Biochemist: An arginine on one of the target's helices offers a charged tip, a long aliphatic stem and an accessible backbone. What protein is this, and what binder do we start with?

Structural biologist: It is a DUF4920 domain-containing protein from Gemmatimonadota, possibly just one domain, and the binder is a nanobody. All structures and binding outcomes here are model predictions, with nothing measured in an assay.

Biochemist: The target sequence is MRSALIASMPSLLVAMSCATVGGLRTEPLDRGVARRYSAPFDSVMTVVPAAVVSAGLDLKESQCYGDSLCVVIGTEGMTVGPSGNMGSMARVVVEATGDATIIRVLSRRRMANQVAAKEDYSLEILSQIEARLGLPHL

The starting nanobody is EVQLVESGGGLVQAGGSLRLSCAASGSISSILIAGWYRQAPGKQRVVVASIVGDSNANYSNSVKGRFTISRDNAKNTVYLQMNSLKPEDTAVYYCWLEFSRGDPYWGQGTQVTVSS

Numbering sequentially along each chain, how do they meet?

Structural biologist: The target's Arg132 forms a salt bridge with the binder's Glu98, touches Trp96 and hydrogen-bonds through its backbone to Tyr37. CDR1, CDR2 and framework residues cover the target helix running from Asp42 to Ser54. Substitutions are always in the binder, and each candidate is compared with the parent, the best design so far.

Biochemist: What does asparagine 58 to threonine do, in CDR2?

Structural biologist: Predicted affinity falls sharply. Asn58 lies against the target's Thr46 and Pro49, but the candidate cannot be placed reliably, so contacts offer no explanation.

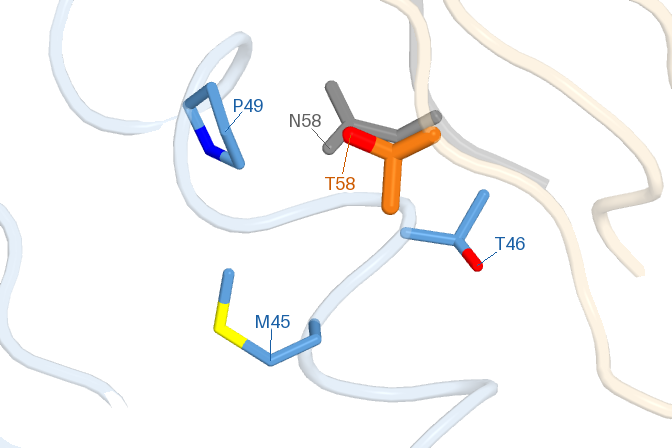
Asparagine 58 to threonine near Met45, Thr46 and Pro49, with the old side chain gray, the new one orange and target residues blue. Dashes in these pictures mark polar contacts in a single prediction; the text goes by what most predictions agree on, which may be fewer bonds.

Biochemist: And leucine 32 to histidine, in CDR1?

Structural biologist: It is predicted to bind better and becomes the parent. Both side chains touch the target's Val53, while the binder's Val52 loses the target's Pro49. A polar ring may suit this spot, though the contacts don't show why.

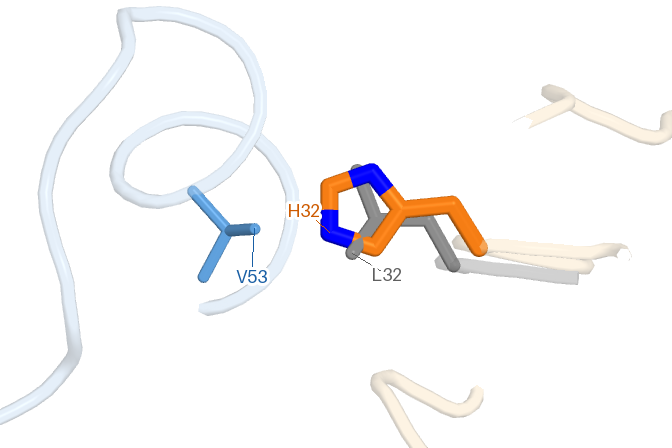
Leucine 32 to histidine beside the target's Val53.

Biochemist: How about asparagine 58 to threonine with aspartate 103 to asparagine, in CDR3?

Structural biologist: Predicted binding is greatly improved, and both carry forward. Thr58 keeps the contacts with the target's Thr46 and Pro49, while residue 103 loses its charge and makes no lasting contact either way. The binder shifts: its Gln44 hydrogen-bonds to the target's Ser38 backbone, its Arg45 reaches Leu133 and Gly134, and its Tyr37 releases Arg132. Threonine alone fared poorly before His32 was present, so neither substitution can take sole credit.

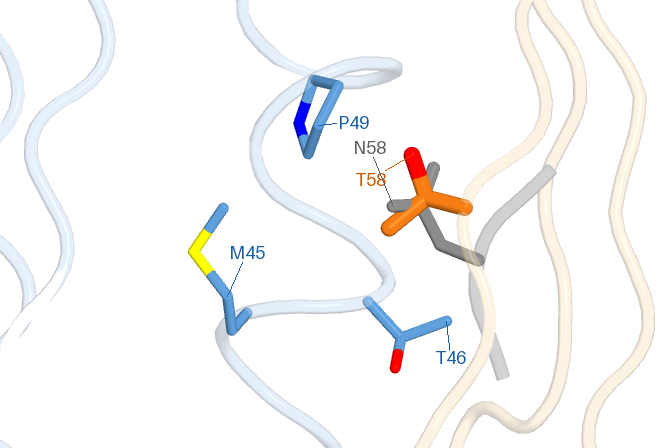
Asparagine 58 to threonine with the target's Met45, Thr46 and Pro49.

Biochemist: Tyrosine 59 to phenylalanine in CDR2, plus proline 104 to leucine in CDR3?

Structural biologist: The pair is predicted to weaken binding greatly. Either ring at 59 only grazes the target's Thr46. Leu104 presses against Ala131 and Arg132, where proline merely brushed the arginine, but the binder's Arg45, Trp96 and Arg101 each lose a contact. Removing proline's constraint might disturb CDR3, though the missing hydroxyl could also matter.

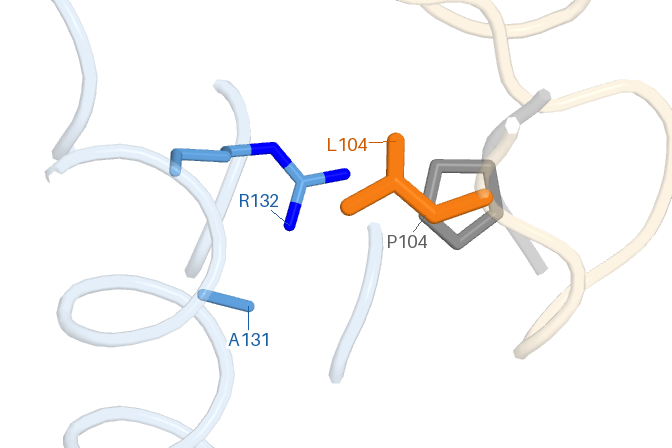
Proline 104 to leucine beside the target's Ala131 and Arg132.

Biochemist: What about tyrosine 59 to aspartate alone?

Structural biologist: Predicted affinity drops steeply. Aspartate also skims the target's Thr46, but the binder's Ser60 loses its backbone hydrogen bond to that threonine, and its Trp96 leaves the target's Val47. Tyrosine may be supporting the neighboring backbone.

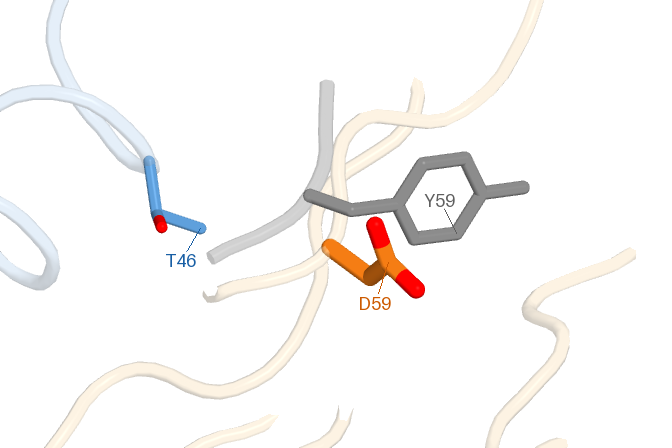
Tyrosine 59 to aspartate near the target's Thr46.

Biochemist: Arginine 101 to tryptophan and proline 104 to glycine, both in CDR3?

Structural biologist: This candidate is predicted to bind far worse, and its placement is uncertain. In the parent, Arg101 lies along the target's Val53 and Ser54, hydrogen-bonds to the backbones of Gly56 and Leu57, and pairs with Asp58. Tryptophan cannot make that salt bridge, and glycine may loosen the loop.

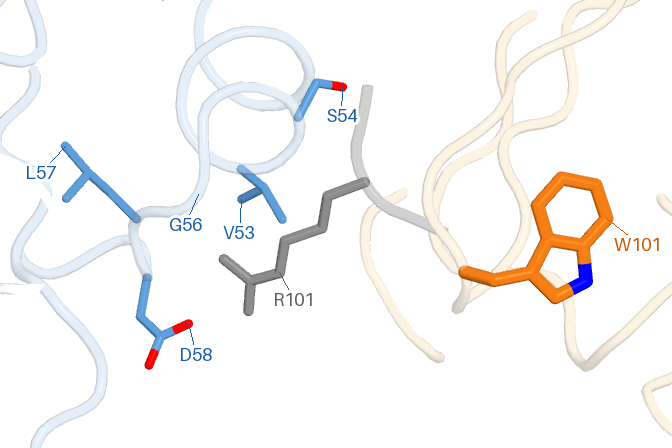
Arginine 101 to tryptophan, laid onto the parent's pose, with the target's Val53, Ser54, Gly56, Leu57 and Asp58.

Biochemist: What happens with serine 50 to phenylalanine, in CDR2?

Structural biologist: Predicted binding is essentially unchanged, so serine stays. A hydrogen bond to the target's Thr46 backbone gives way to ring contacts with Val47, Ala50 and Arg132. As the binder shifts, its Tyr37 regains Arg132, while its Gln44 and Arg45 lose their partners. The gains and losses seem to cancel.

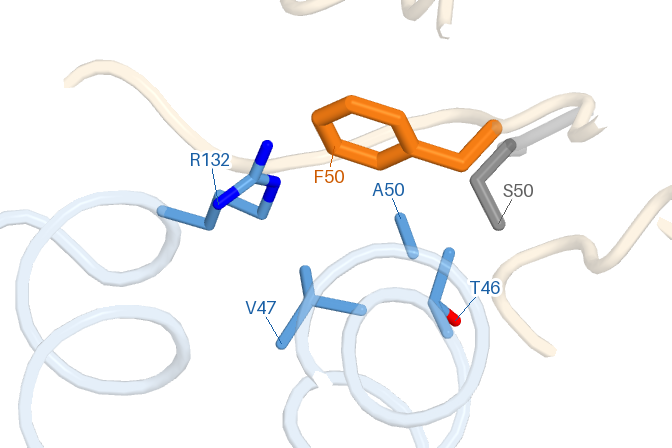
Serine 50 to phenylalanine among the target's Thr46, Val47, Ala50 and Arg132.

Biochemist: Isoleucine 33 to threonine in CDR1, with valine 52 to glycine in CDR2?

Structural biologist: Predicted affinity falls a long way. Both original residues cover the target's Ala50 and Val53, with isoleucine also reaching Ser54. The candidate docks differently, Thr33 meeting Ala131 and Gly52 grazing Arg132. Together, the smaller residues probably offer too little nonpolar surface to hold the helix.

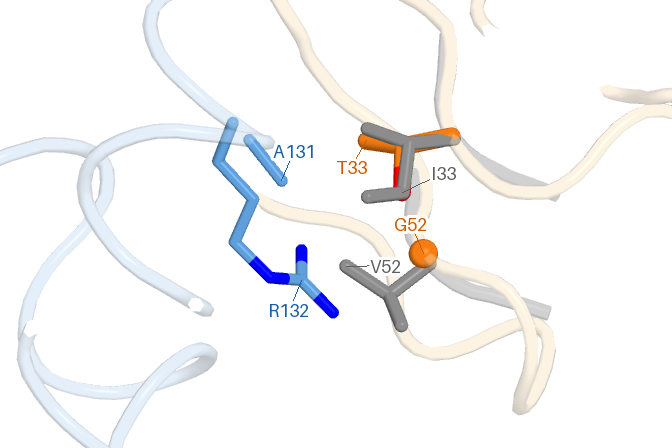
Isoleucine 33 to threonine and valine 52 to glycine near the target's Ala131 and Arg132, with the old binder laid onto the new pose.

Biochemist: Tyrosine 59 to alanine, with glycine 102 to leucine in CDR3?

Structural biologist: Predicted binding is much reduced, with no dependable docking. The parent's Gly102 makes a backbone-to-backbone hydrogen bond with the target's Ser54, an approach leucine might obstruct. Losing Tyr59 could also account for the result.

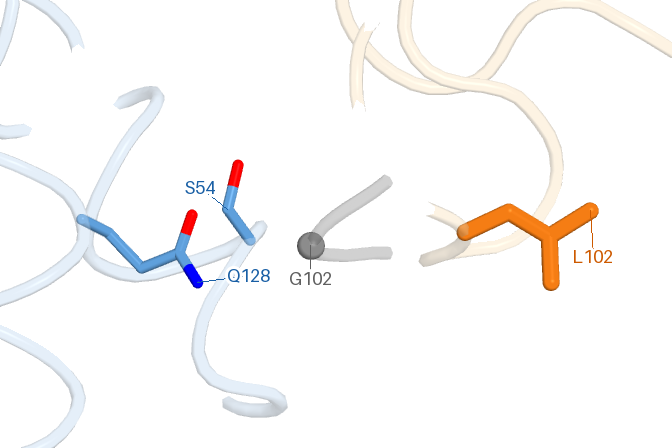
Glycine 102 to leucine, laid onto the parent's pose, near the target's Ser54 and Gln128.

Biochemist: And isoleucine 33 to phenylalanine?

Structural biologist: This is predicted to strengthen binding, giving a new parent. The ring keeps the target's Ala50 and exchanges Val53 and Ser54 for Arg132, whose flat guanidinium and long stem can suit an aromatic neighbor. The binder shifts, with its His32 hydrogen-bonding to Ser54 and its Tyr37 to the Arg132 backbone, although its Arg45 and Trp96 lose contacts.

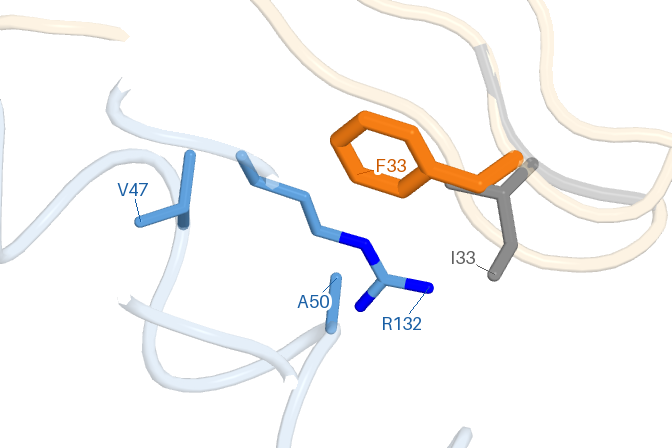
Isoleucine 33 to phenylalanine near the target's Val47, Ala50 and Arg132, with the old binder laid onto the new pose.

Biochemist: Phenylalanine 33 to isoleucine, together with threonine 58 to aspartate?

Structural biologist: They are predicted to weaken binding severely, and the arrangement is unresolved. The ring between the target's Ala50 and Arg132 is gone, and a charge replaces the threonine that lay against Thr46 and Pro49. Either could contribute.

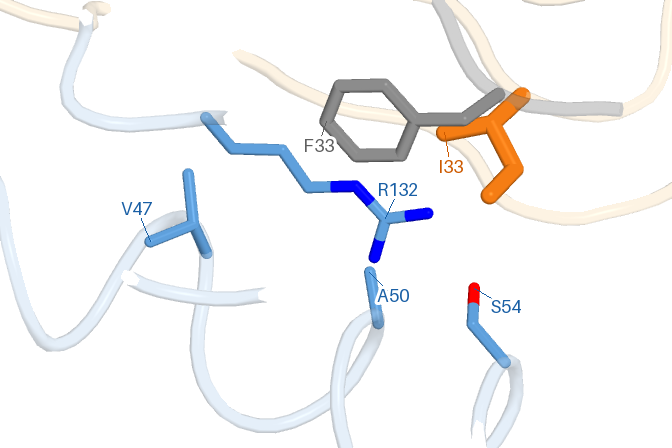
Phenylalanine 33 to isoleucine, laid onto the parent's pose, with the target's Val47, Ala50, Ser54 and Arg132.

Biochemist: Valine 52 to threonine, with tryptophan 96 to leucine in CDR3?

Structural biologist: Predicted affinity is far lower, and no trustworthy complex emerges. Threonine would bring a hydroxyl to the target's nonpolar Ala50 and Val53, while leucine removes a ring that brushes Ala131 and Arg132. The two effects cannot be separated.

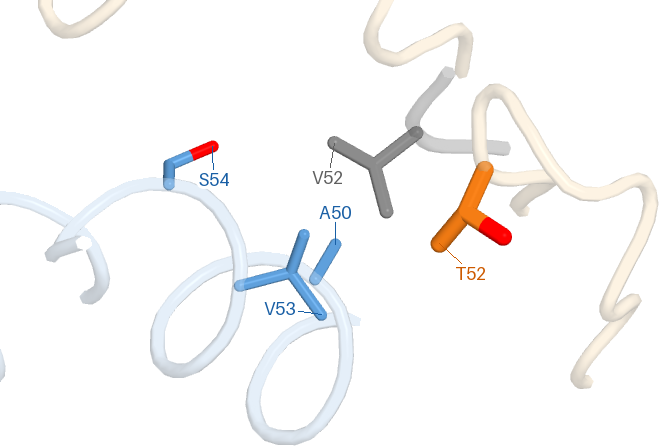
Valine 52 to threonine near the target's Ala50, Val53 and Ser54.

Biochemist: Asparagine 56 to leucine in CDR2, with tryptophan 96 to tyrosine?

Structural biologist: Predicted affinity rises, and this becomes the parent. Leucine settles against the target's Val53 and Leu59, which asparagine only skimmed. Tyr96, like tryptophan, lightly touches Ala131 and Arg132. Better hydrophobic packing at 56 is plausible, but neither substitution is isolated.

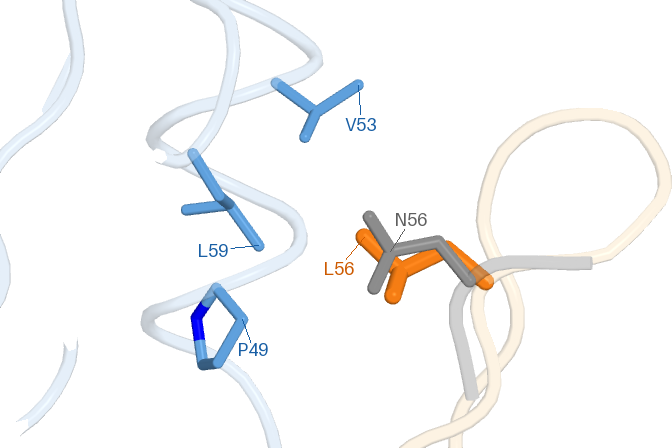
Asparagine 56 to leucine with the target's Pro49, Val53 and Leu59.

Biochemist: Phenylalanine 33 to tyrosine and tyrosine 96 to threonine?

Structural biologist: The candidate is predicted to bind worse. Tyr33 keeps the target's Ala50 and Arg132, but Thr96 makes no stable contact. Although the binder's Arg101 gains a hydrogen bond to the target's Ser54 backbone, the added hydroxyl at 33 or the missing ring at 96 may cost more.

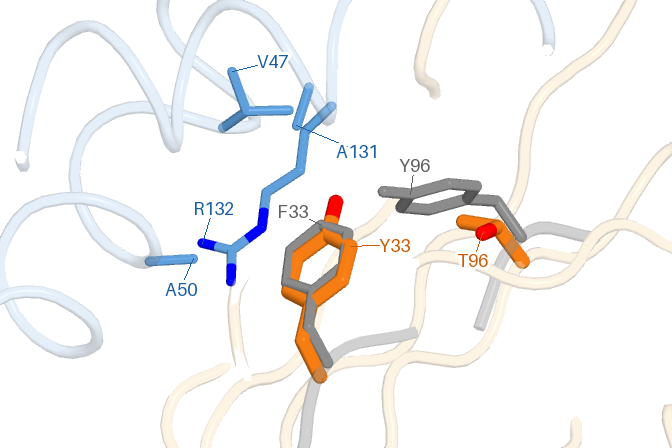
Phenylalanine 33 to tyrosine and tyrosine 96 to threonine near the target's Val47, Ala50, Ala131 and Arg132.

Biochemist: What about phenylalanine 33 to leucine alone?

Structural biologist: Predicted binding is sharply reduced. Leucine touches the target's Arg132 but loses Ala50, even as the binder's Thr58 and Asn61 gain hydrogen bonds to Thr46 and Asp42. Hydrophobicity alone seems insufficient, and the ring's reach and shape probably matter.

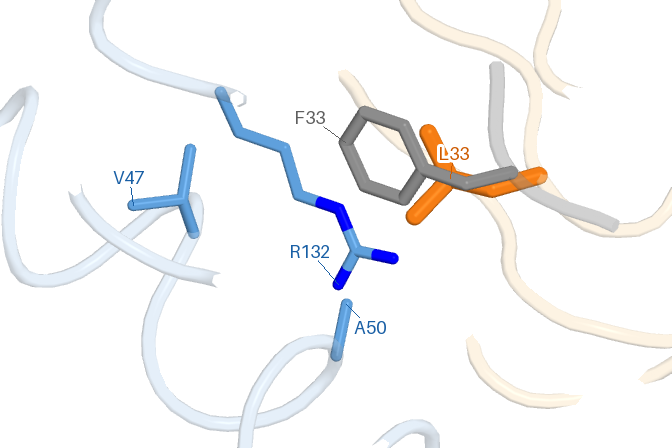
Phenylalanine 33 to leucine beside the target's Val47, Ala50 and Arg132.

Biochemist: And histidine 32 to asparagine?

Structural biologist: Predicted affinity holds about level, and histidine stays. Asparagine loses the hydrogen bond to the target's Ser54 and finds no steady partner, suggesting that this bond contributes little.

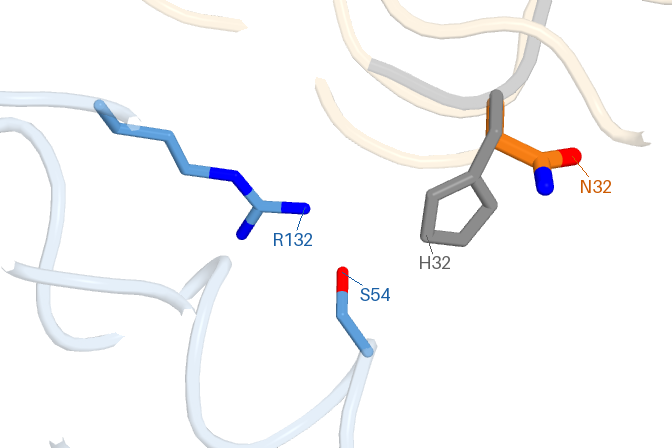
Histidine 32 to asparagine near the target's Ser54 and Arg132.

Biochemist: Phenylalanine 33 to tryptophan, with leucine 56 to glycine?

Structural biologist: That is predicted to bind much worse. Trp33 still spans the target's Ala50 and Arg132, but Gly56 leaves Val53 and Leu59 behind. The binder's Thr58 also loses Pro49, while its Asn61 gains a hydrogen bond to Asp42. Lost hydrophobic packing is a likely cause, though tryptophan's bulk may contribute.

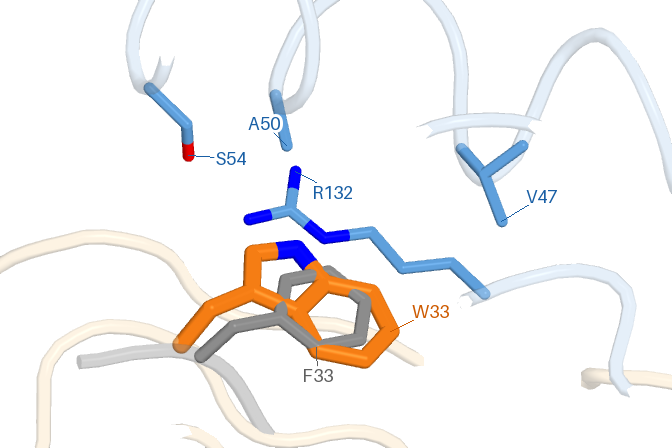
Phenylalanine 33 to tryptophan with the target's Val47, Ala50, Ser54 and Arg132.

Biochemist: Which design comes out best overall?

Structural biologist: The one carrying His32, Phe33, Leu56, Thr58, Tyr96 and Asn103. It is predicted to bind far better than the start, with a confidently modelled interface.

Its sequence is EVQLVESGGGLVQAGGSLRLSCAASGSISSIHFAGWYRQAPGKQRVVVASIVGDSLATYSNSVKGRFTISRDNAKNTVYLQMNSLKPEDTAVYYCYLEFSRGNPYWGQGTQVTVSS

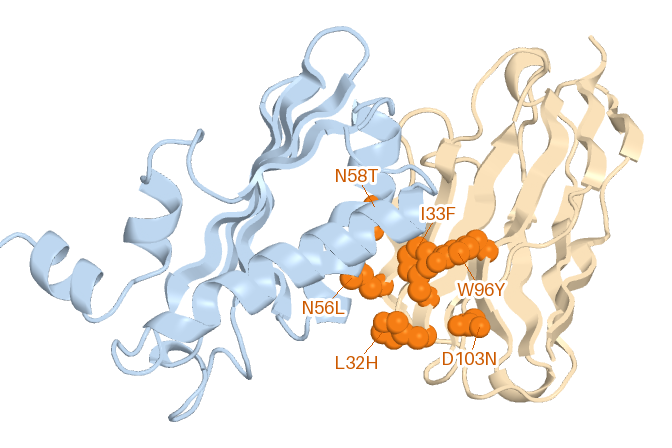
The whole final complex, with the target pale blue, the binder pale orange and side chains that differ from the start as orange spheres.

Biochemist: What does this target want from a binder?

Structural biologist: The predictions favor surrounding its Arg132 with a salt bridge from Glu98, a hydrogen bond from Tyr37 and a phenylalanine at 33 that also reaches Ala50. They favor nonpolar Val52 and Leu56 over the target's Ala50, Val53 and Leu59, with Thr58 against Thr46 and Pro49 and the binder's Val47 on the same helix. Hydrogen bonds from the binder's Gln44, Ser50, Ser60 and Asn61 to the target's Ser38, Thr46 and Asp42 complete the interface, while positions 32 and 50 allow some variation.

The predictions most clearly disfavor leucine at 33 and aspartate at 59. On evidence from paired substitutions only, they also argue against glycine at 52 or 56, threonine at 52, aspartate at 58, a nonaromatic residue at 96, and replacing Arg101, Gly102 or Pro104 in CDR3.